A helical minibinder on an AraC effector-binding domain

The surface that the binder covers on this target is a broad, mostly greasy one. Exposed helix faces offer leucine, isoleucine, alanine and methionine, while nearby loops add several prolines and a tryptophan. Tyrosines from the strands lie between them, and acidic residues are scattered through the patch and around it. A binder therefore has two jobs here: to cover the nonpolar area with side chains of suitable size, and to meet the acids with suitable partners.

The target is the AraC effector-binding domain-containing protein from the Terrabacteria group, and the binder is a small helical protein of 76 residues. Nothing here was tested at the bench: the structures are computed, and every effect on binding is a model's prediction.

Target sequence: MTNEPRVADRPSTAYVAVTRSVPMSGLAGVADEIPRVIQQADRLGLAPAGPPFFRYVVIDMARELVVEAGVPLAEIVPTGTDLGDLEAGVLPAGRYATVVHTGHPDTLEGATGRLLRWAADAGLSFDVRPSDRGDVWGCRLESYLTDPRVEPDLSRWETELAFRLADDPS

Starting binder sequence: GDELLARYAAAFIVASARSFRVLMEDNDLELFEYYLRQLPKHVEEEITRSFVRSMVEKVDSDRHPEFKEKLLEVLR

The two are predicted to dock like this:
Amino acid sequence: MTNEPRVADRPSTAYVAVTRSVPMSGLAGVADEIPRVIQQADRLGLAPAGPPFFRYVVIDMARELVVEAGVPLAEIVPTGTDLGDLEAGVLPAGRYATVVHTGHPDTLEGATGRLLRWAADAGLSFDVRPSDRGDVWGCRLESYLTDPRVEPDLSRWETELAFRLADDPS
Amino acid sequence: GDELLARYAAAFIVASARSFRVLMEDNDLELFEYYLRQLPKHVEEEITRSFVRSMVEKVDSDRHPEFKEKLLEVLR
Repeated sequence: MTNEPRVADRPSTAYVAVTRSVPMSGLAGVADEIPRVIQQADRLGLAPAGPPFFRYVVIDMARELVVEAGVPLAEIVPTGTDLGDLEAGVLPAGRYATVVHTGHPDTLEGATGRLLRWAADAGLSFDVRPSDRGDVWGCRLESYLTDPRVEPDLSRWETELAFRLADDPS
Repeated sequence: GDELLARYAAAFIVASARSFRVLMEDNDLELFEYYLRQLPKHVEEEITRSFVRSMVEKVDSDRHPEFKEKLLEVLR
């Protein structure tokens, strides 16, 4: 049974990541850096608190994406930690439109479109603003839940999509 | 631990699927082949072959024969 989209409250979550500006054709190269992010976190004593993710920070359909690839952490990274070229931050608390998609990786673009459409049909507004560089998202997450060693059937892979909604106007 | 690192391969496959679609549309065989050759370095052979097999099924031989041939080379 396919999971249905829903709205969920999510807490602030610390994370560590690399940030890259790439065309969509370069995303595999960004994913390739995730093991280094995990290994560096381990070296620094930073405890992971969830699966690896892509965070789409800026989406420019015609040019480039600004993407963070990383892992959530159990605690905020202490000020002054030498992260090298990694960045630390906090995934913002708030309401998120979310779904756990089950399906082959090739179906994920369709699942993304369905979540966006679902939210629009429900009258929800995303935390996103246009800019000269493209659409700037408050927090647009794609988290990889499946361990391929346990589940080699790609059609059964699970990917969580979580897109932060705009705060309610006062 | 080892589960977190194993899940990286899922991220890599998802990113690769997106990259491959765009690279075929842009007719960038060189970069397509580069990322295709990265798969075995990051993804177990069974998963790599399953993913590549699914791509072969989706690629139009009349439109992208060179890309399909690169995919088929992985399956040999």

In the starting design, helix 1 of the binder does most of the work. Its L4, L5 and Y8 lie against target residues such as I38, P35 and I34, while binder R18 forms a salt bridge with target E142. Helix 3 adds I47, which rests against target P148, P152, L154 and W157, and K58, which pairs with target D106. Helix 2 contributes less, mainly through Y35 beside target A28. This design is the first current lead.

The first variant is L5F + R21S, both in helix 1. For this variant, binding to the target probably persists unchanged. Binder L5 sits against target P35 and I38; F5 keeps I38, gives up P35 and reaches Q39. Binder R21 has a salt bridge with target E109, and S21 makes no lasting contact. One reading is that the larger nonpolar ring makes up for the lost charge pair, but the two replacements are not separated. The current lead stays as it was.

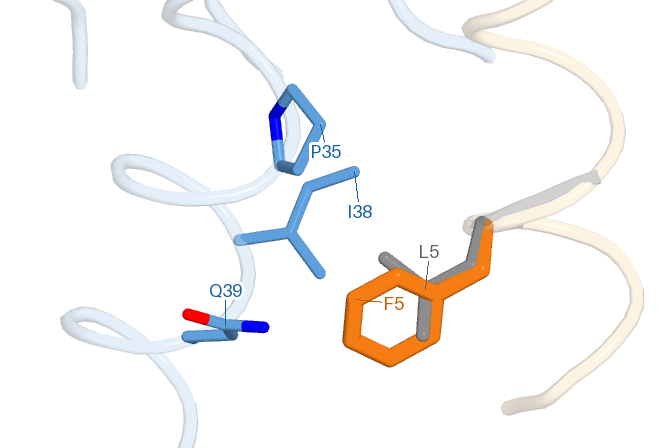
Close-up of L5F, with the old side chain gray, the new one orange, and target residues P35, I38 and Q39 blue. Here and below, any dashes link polar atoms that lie close in one sampled model; the discussion ignores those that don't recur across predictions.

Next comes R7Q + A10R, again in helix 1. With R7Q + A10R in place, the binder appears to underperform the current lead by a wide margin, according to the model. Binder R7 touches target P52, L145, T146 and D147 and hydrogen-bonds to the backbone of L145, while the small A10 meets target W157. The model finds no reliable placement for the variant, so its new contacts cannot be read. A charged arginine may suit the nonpolar surroundings of position 10 poorly, though R7Q could share the blame. Neither replacement is kept.

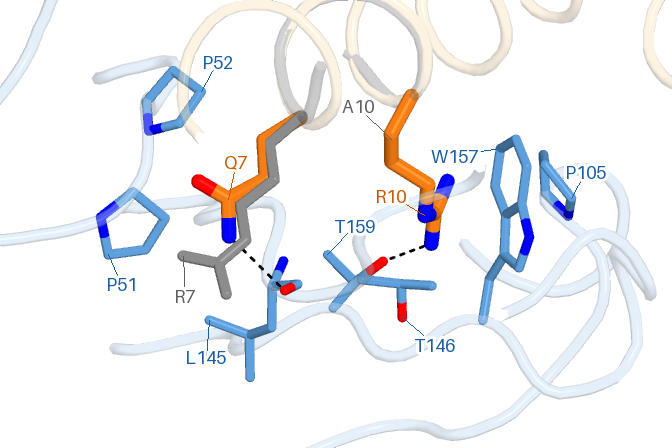
Close-up of R7Q + A10R, with target residues P51, P52, P105, L145, T146, W157 and T159.

The variant A10I + A11I enlarges two neighboring alanines of helix 1. As for A10I + A11I, the binder is predicted to end up binding worse. The contacts alone would not suggest this: I10 still meets target W157 and adds Y144, T146 and P148, while I11 keeps Y144 and adds A31, I34 and F54. The one loss is between binder R7 and target D147. Crowding from the added bulk is possible, but the contacts do not show it. Both alanines remain in the lead.

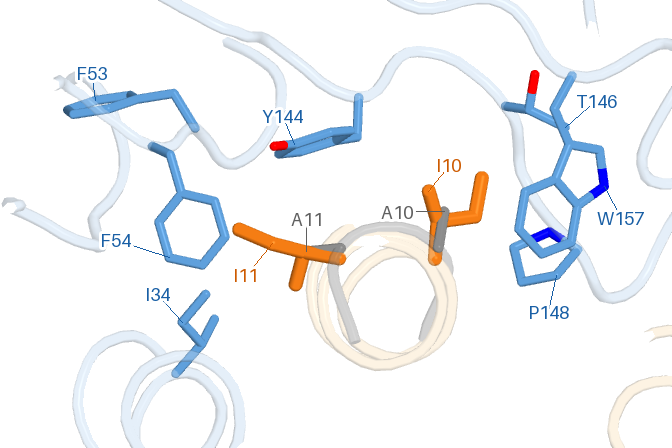
Close-up of A10I + A11I, with target residues I34, F53, F54, Y144, T146, P148 and W157.

A6F is a single replacement near the start of helix 1. Incorporating A6F is not expected to alter affinity. Binder A6 lies against target R149, and F6 does the same despite its much larger ring. Elsewhere, binder L4 loses target V71 and binder R18 loses target L27. Added size thus brings no new partner at this position, which may be why it brings no predicted gain. The lead keeps A6.

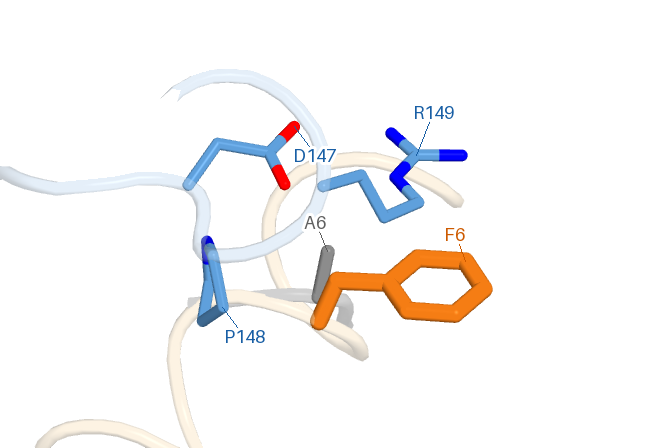
Close-up of A6F, with target residues D147, P148 and R149.

The variant A10R + V14T changes two helix 1 positions about one turn apart. For this variant, binding to the target probably deteriorates, and severely. Binder A10 starts out against target W157, and binder V14 against target P105, L108 and Y144. Once more the model settles on no dependable pose, so there are no new contacts to compare. Both replacements put more polar side chains into a largely nonpolar area, a plausible cause, but their shares cannot be told apart. The current lead carries on unchanged.

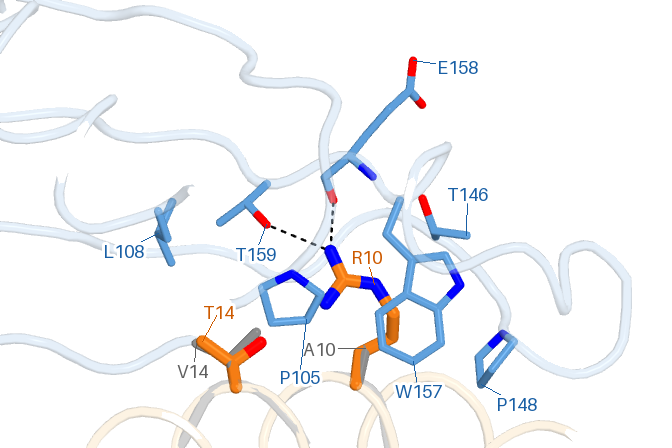
Close-up of A10R + V14T, with target residues P105, L108, T146, P148, W157, E158 and T159.

A10F + R18E pairs a larger nonpolar side chain with a reversal of charge. With A10F + R18E in place, the binder appears to match the current lead in the predictions. F10 keeps target W157 and gains Y144, T146, E158 and T159. E18 keeps target L27 but loses M24, the hydrogen bond to Y56 and the salt bridge with E142, and it comes near E109, which has the same charge. The aromatic contacts may offset the electrostatic loss, although this pair cannot prove it. Neither replacement is adopted.

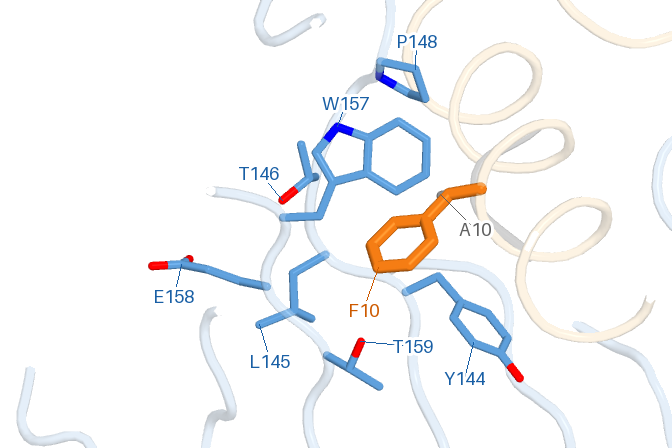
Close-up of A10F, with target residues Y144, L145, T146, P148, W157, E158 and T159.

R18L + E44W joins a helix 1 replacement to one in a binder loop. As for R18L + E44W, the binder is predicted to end up binding far worse. Binder R18 contacts target M24 and L27, hydrogen-bonds to Y56 and pairs with E142; binder E44 makes only a marginal contact with target R149. The variant's pose is too uncertain to interpret. Leucine cannot replace arginine's charge opposite E142, which may matter, but the tryptophan in the loop is an equally open suspect. The lead retains R18 and E44.

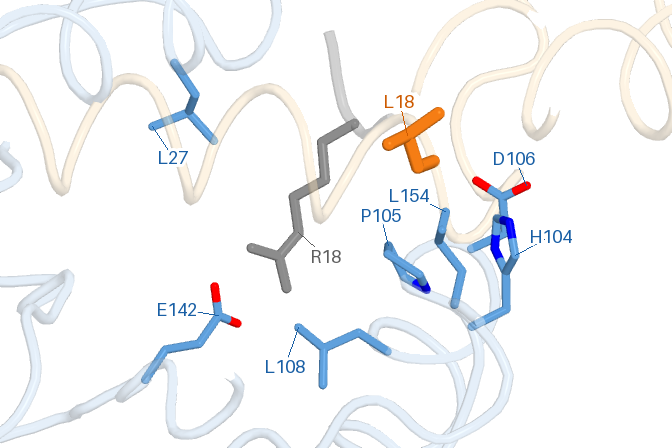
Close-up of R18L, the variant laid onto the earlier design's pose, with target residues L27, H104, P105, D106, L108, E142 and L154.

L23F + S54T touches the far end of helix 1 and the middle of helix 3. Incorporating L23F + S54T is expected to reduce affinity. Yet F23 still rests on target S25, as L23 does, and T54 keeps both the contact and the hydrogen bond that S54 has with target H104. The recorded loss lies elsewhere, where binder S19 gives up a hydrogen bond to the backbone of target A28. That may contribute, but the contacts leave the result largely unexplained. The lead does not change.

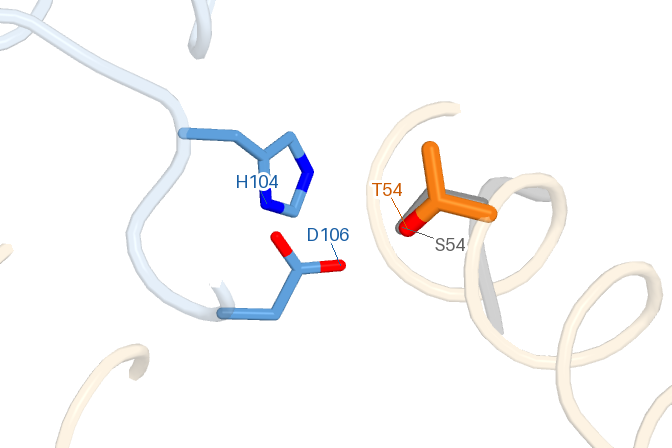
Close-up of S54T, with target residues H104 and D106.

A10M returns to the middle of helix 1, this time alone. For the A10M variant, binding to the target probably improves. Where A10 meets only target W157, M10 also reaches Y144, T146, P148 and T159. Binder S19 gains a hydrogen bond to the backbone of target L27, while binder R7 loses D147 and R18 loses M24. The likely reason is that a longer, nonpolar side chain covers more of this surface. A10M is carried forward, and the design containing it is now the current lead.

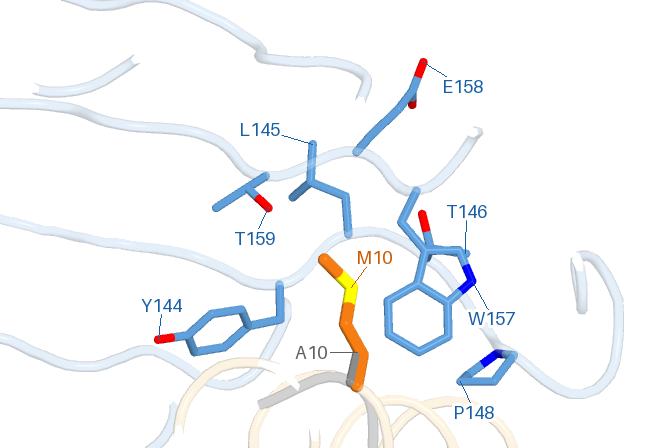
Close-up of A10M, with target residues Y144, L145, T146, P148, W157, E158 and T159.

Y35W + I47V is built on that lead, with one replacement in helix 2 and one in helix 3. With Y35W + I47V in place, the binder appears to outbind the current lead, again by prediction. W35 keeps Y35's contacts with target A28 and G29 and adds D32. V47 is smaller than I47 and retains target P152 and W157 while giving up P148. The larger aromatic surface of tryptophan may help, but the gain belongs to the pair. Both replacements join A10M in the new current lead.

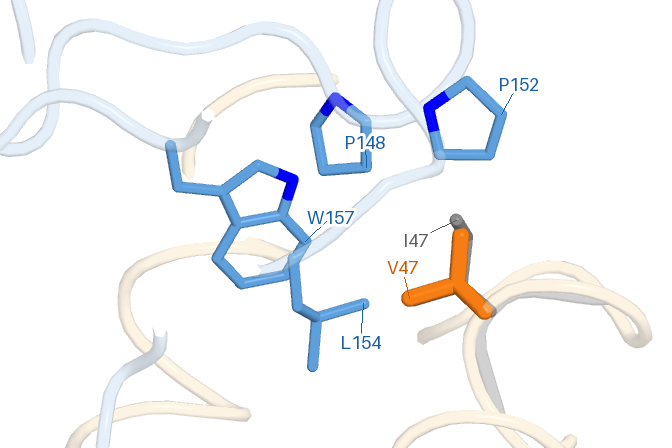
Close-up of I47V, with target residues P148, P152, L154 and W157.

R7Q + F12L again brings glutamine to position 7, now alongside M10. As for R7Q + F12L, the binder is predicted to end up binding better. Q7 keeps the hydrogen bond to the backbone of target L145 and lies against P51 and P52, though it loses T146 and D147. L12 makes only slight contact with target A28, A31 and D32, which F12 covers more fully. Binder H42 also loses its hydrogen bond to D32. The contacts do not clearly account for the gain. Both replacements are carried forward.

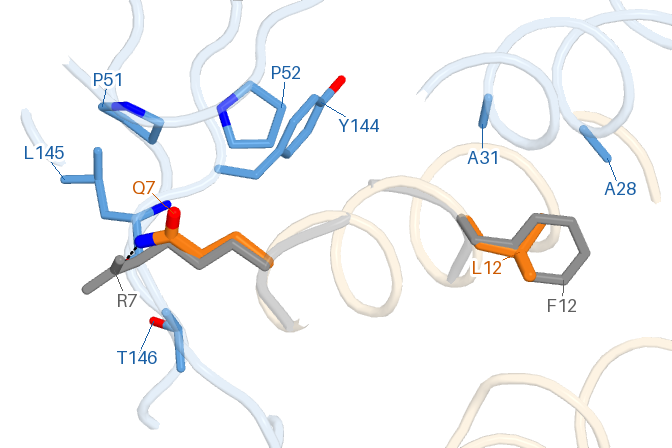
Close-up of R7Q + F12L, with target residues A28, A31, P51, P52, Y144, L145 and T146.

V47N tests a polar side chain in helix 3, with nothing else changed. Incorporating V47N is expected to reduce affinity sharply. Binder V47 sits against target P152, L154 and W157; N47 loses W157 and has only weak contact with P152, D153 and L154. Nearby, binder S54 loses its hydrogen bond to target H104 and K58 loses its contact with D106. A polar amide is probably a poor match for this nonpolar pocket. V47 stays.

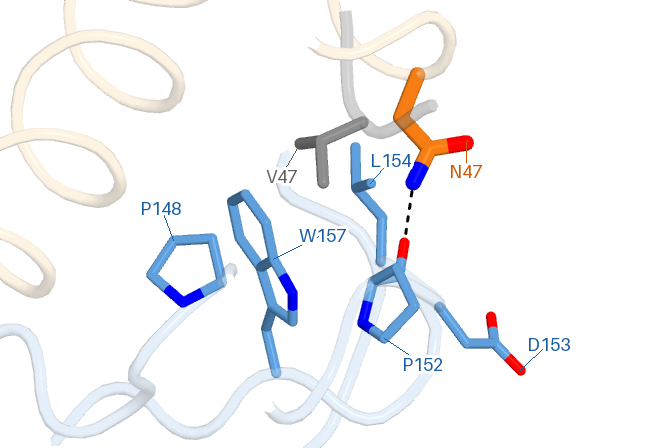
Close-up of V47N, with target residues P148, P152, D153, L154 and W157.

L5Y + V22A alters both ends of helix 1's contact surface. For this variant, binding to the target probably persists unchanged. Y5 holds on to target P35 and I38, just as L5 does, and A22 keeps S25 while adding M24. Tyrosine is still largely aromatic, which may be why it is tolerated beside proline and isoleucine. The current lead keeps L5 and V22.

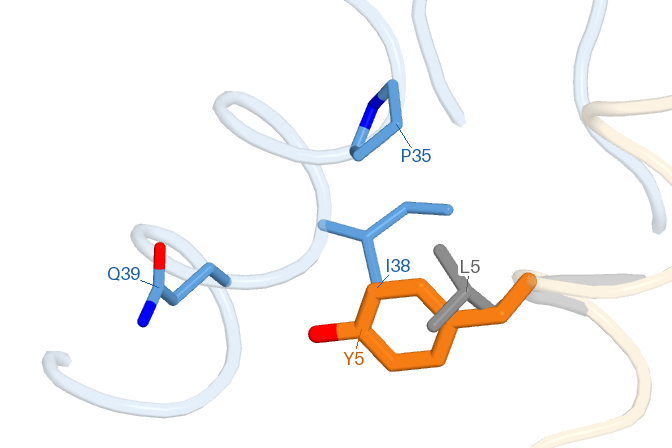
Close-up of L5Y, with target residues P35, I38 and Q39.

R21F + K58E removes two positive charges, one from helix 1 and one from helix 3. With R21F + K58E in place, the binder appears to fall far short of the current lead in the predictions. Binder R21 pairs with target E109, and binder K58 with target D106. The model offers no trustworthy pose for the variant. Glutamate at 58 would face an aspartate of like charge, a likely source of trouble, though R21F may also contribute. Both original residues are retained.

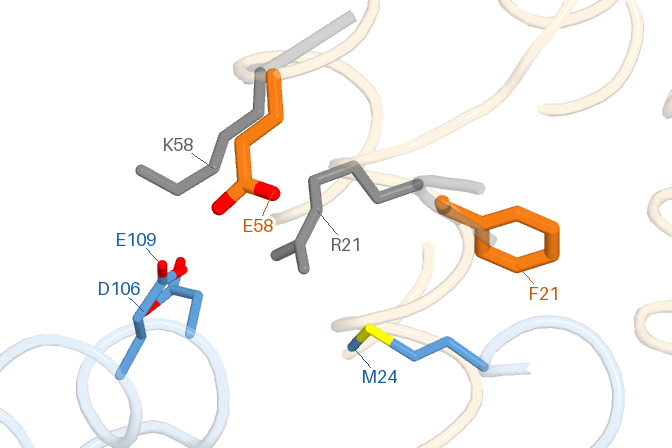
Close-up of R21F + K58E, the variant laid onto the earlier design's pose, with target residues M24, D106 and E109.

L5D + A9D places two acids in helix 1. As for L5D + A9D, the binder is predicted to end up binding much worse. D5 loses target P35 and I38 and finds no steady partner, while D9 grazes target P148 much as A9 does. Binder L4 also loses P52 and V71. A charged side chain is a poor substitute for leucine beside nonpolar residues, so L5D is the likelier cause, but A9D is not cleared. The lead stands.

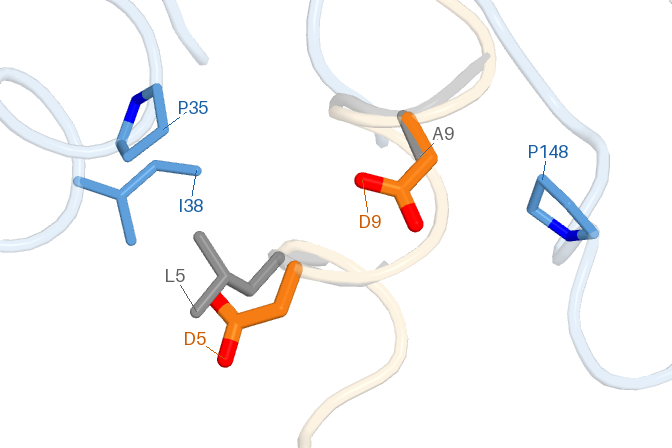
Close-up of L5D + A9D, with target residues P35, I38 and P148.

The overall best is therefore the design with R7Q, A10M, F12L, Y35W and I47V, predicted to bind far better than the starting design.

Final binder sequence: GDELLAQYAMALIVASARSFRVLMEDNDLELFEYWLRQLPKHVEEEVTRSFVRSMVEKVDSDRHPEFKEKLLEVLR

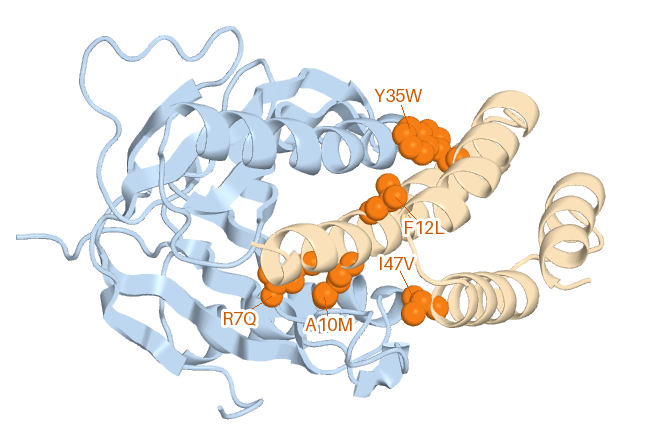
The whole final complex, with the target pale blue, the binder pale orange, and the side chains that differ from the start shown as orange spheres.

What does this target want from a binder? The predictions favor a nonpolar helix 1 with polar contacts at chosen points. At position 10, facing target W157 and Y144, a long, flexible methionine does best; phenylalanine holds level beside R18E, isoleucine does worse beside A11I, and arginine fares badly in both of its pairings. Position 5, over target P35 and I38, accepts leucine or an aromatic ring, while aspartate is best avoided. Position 47, near P152, L154 and W157, calls for a nonpolar side chain such as valine, and asparagine there is clearly disfavored.

Other lessons are less certain, because the edits came in pairs. Tryptophan at 35 and glutamine at 7 both belong to improved designs, but neither is proven alone. Lysine at 58 is a sensible match for target D106, and an acid there is a risk. Arginine at 18 suits target E142, yet R18E beside A10F costs nothing overall, so it may not be essential. Arginine at 21 pairs with E109, but serine is tolerated there beside L5F. The predictions favor covering the greasy surface first, keeping positive charge near the acids, and not assuming that extra contacts mean tighter binding.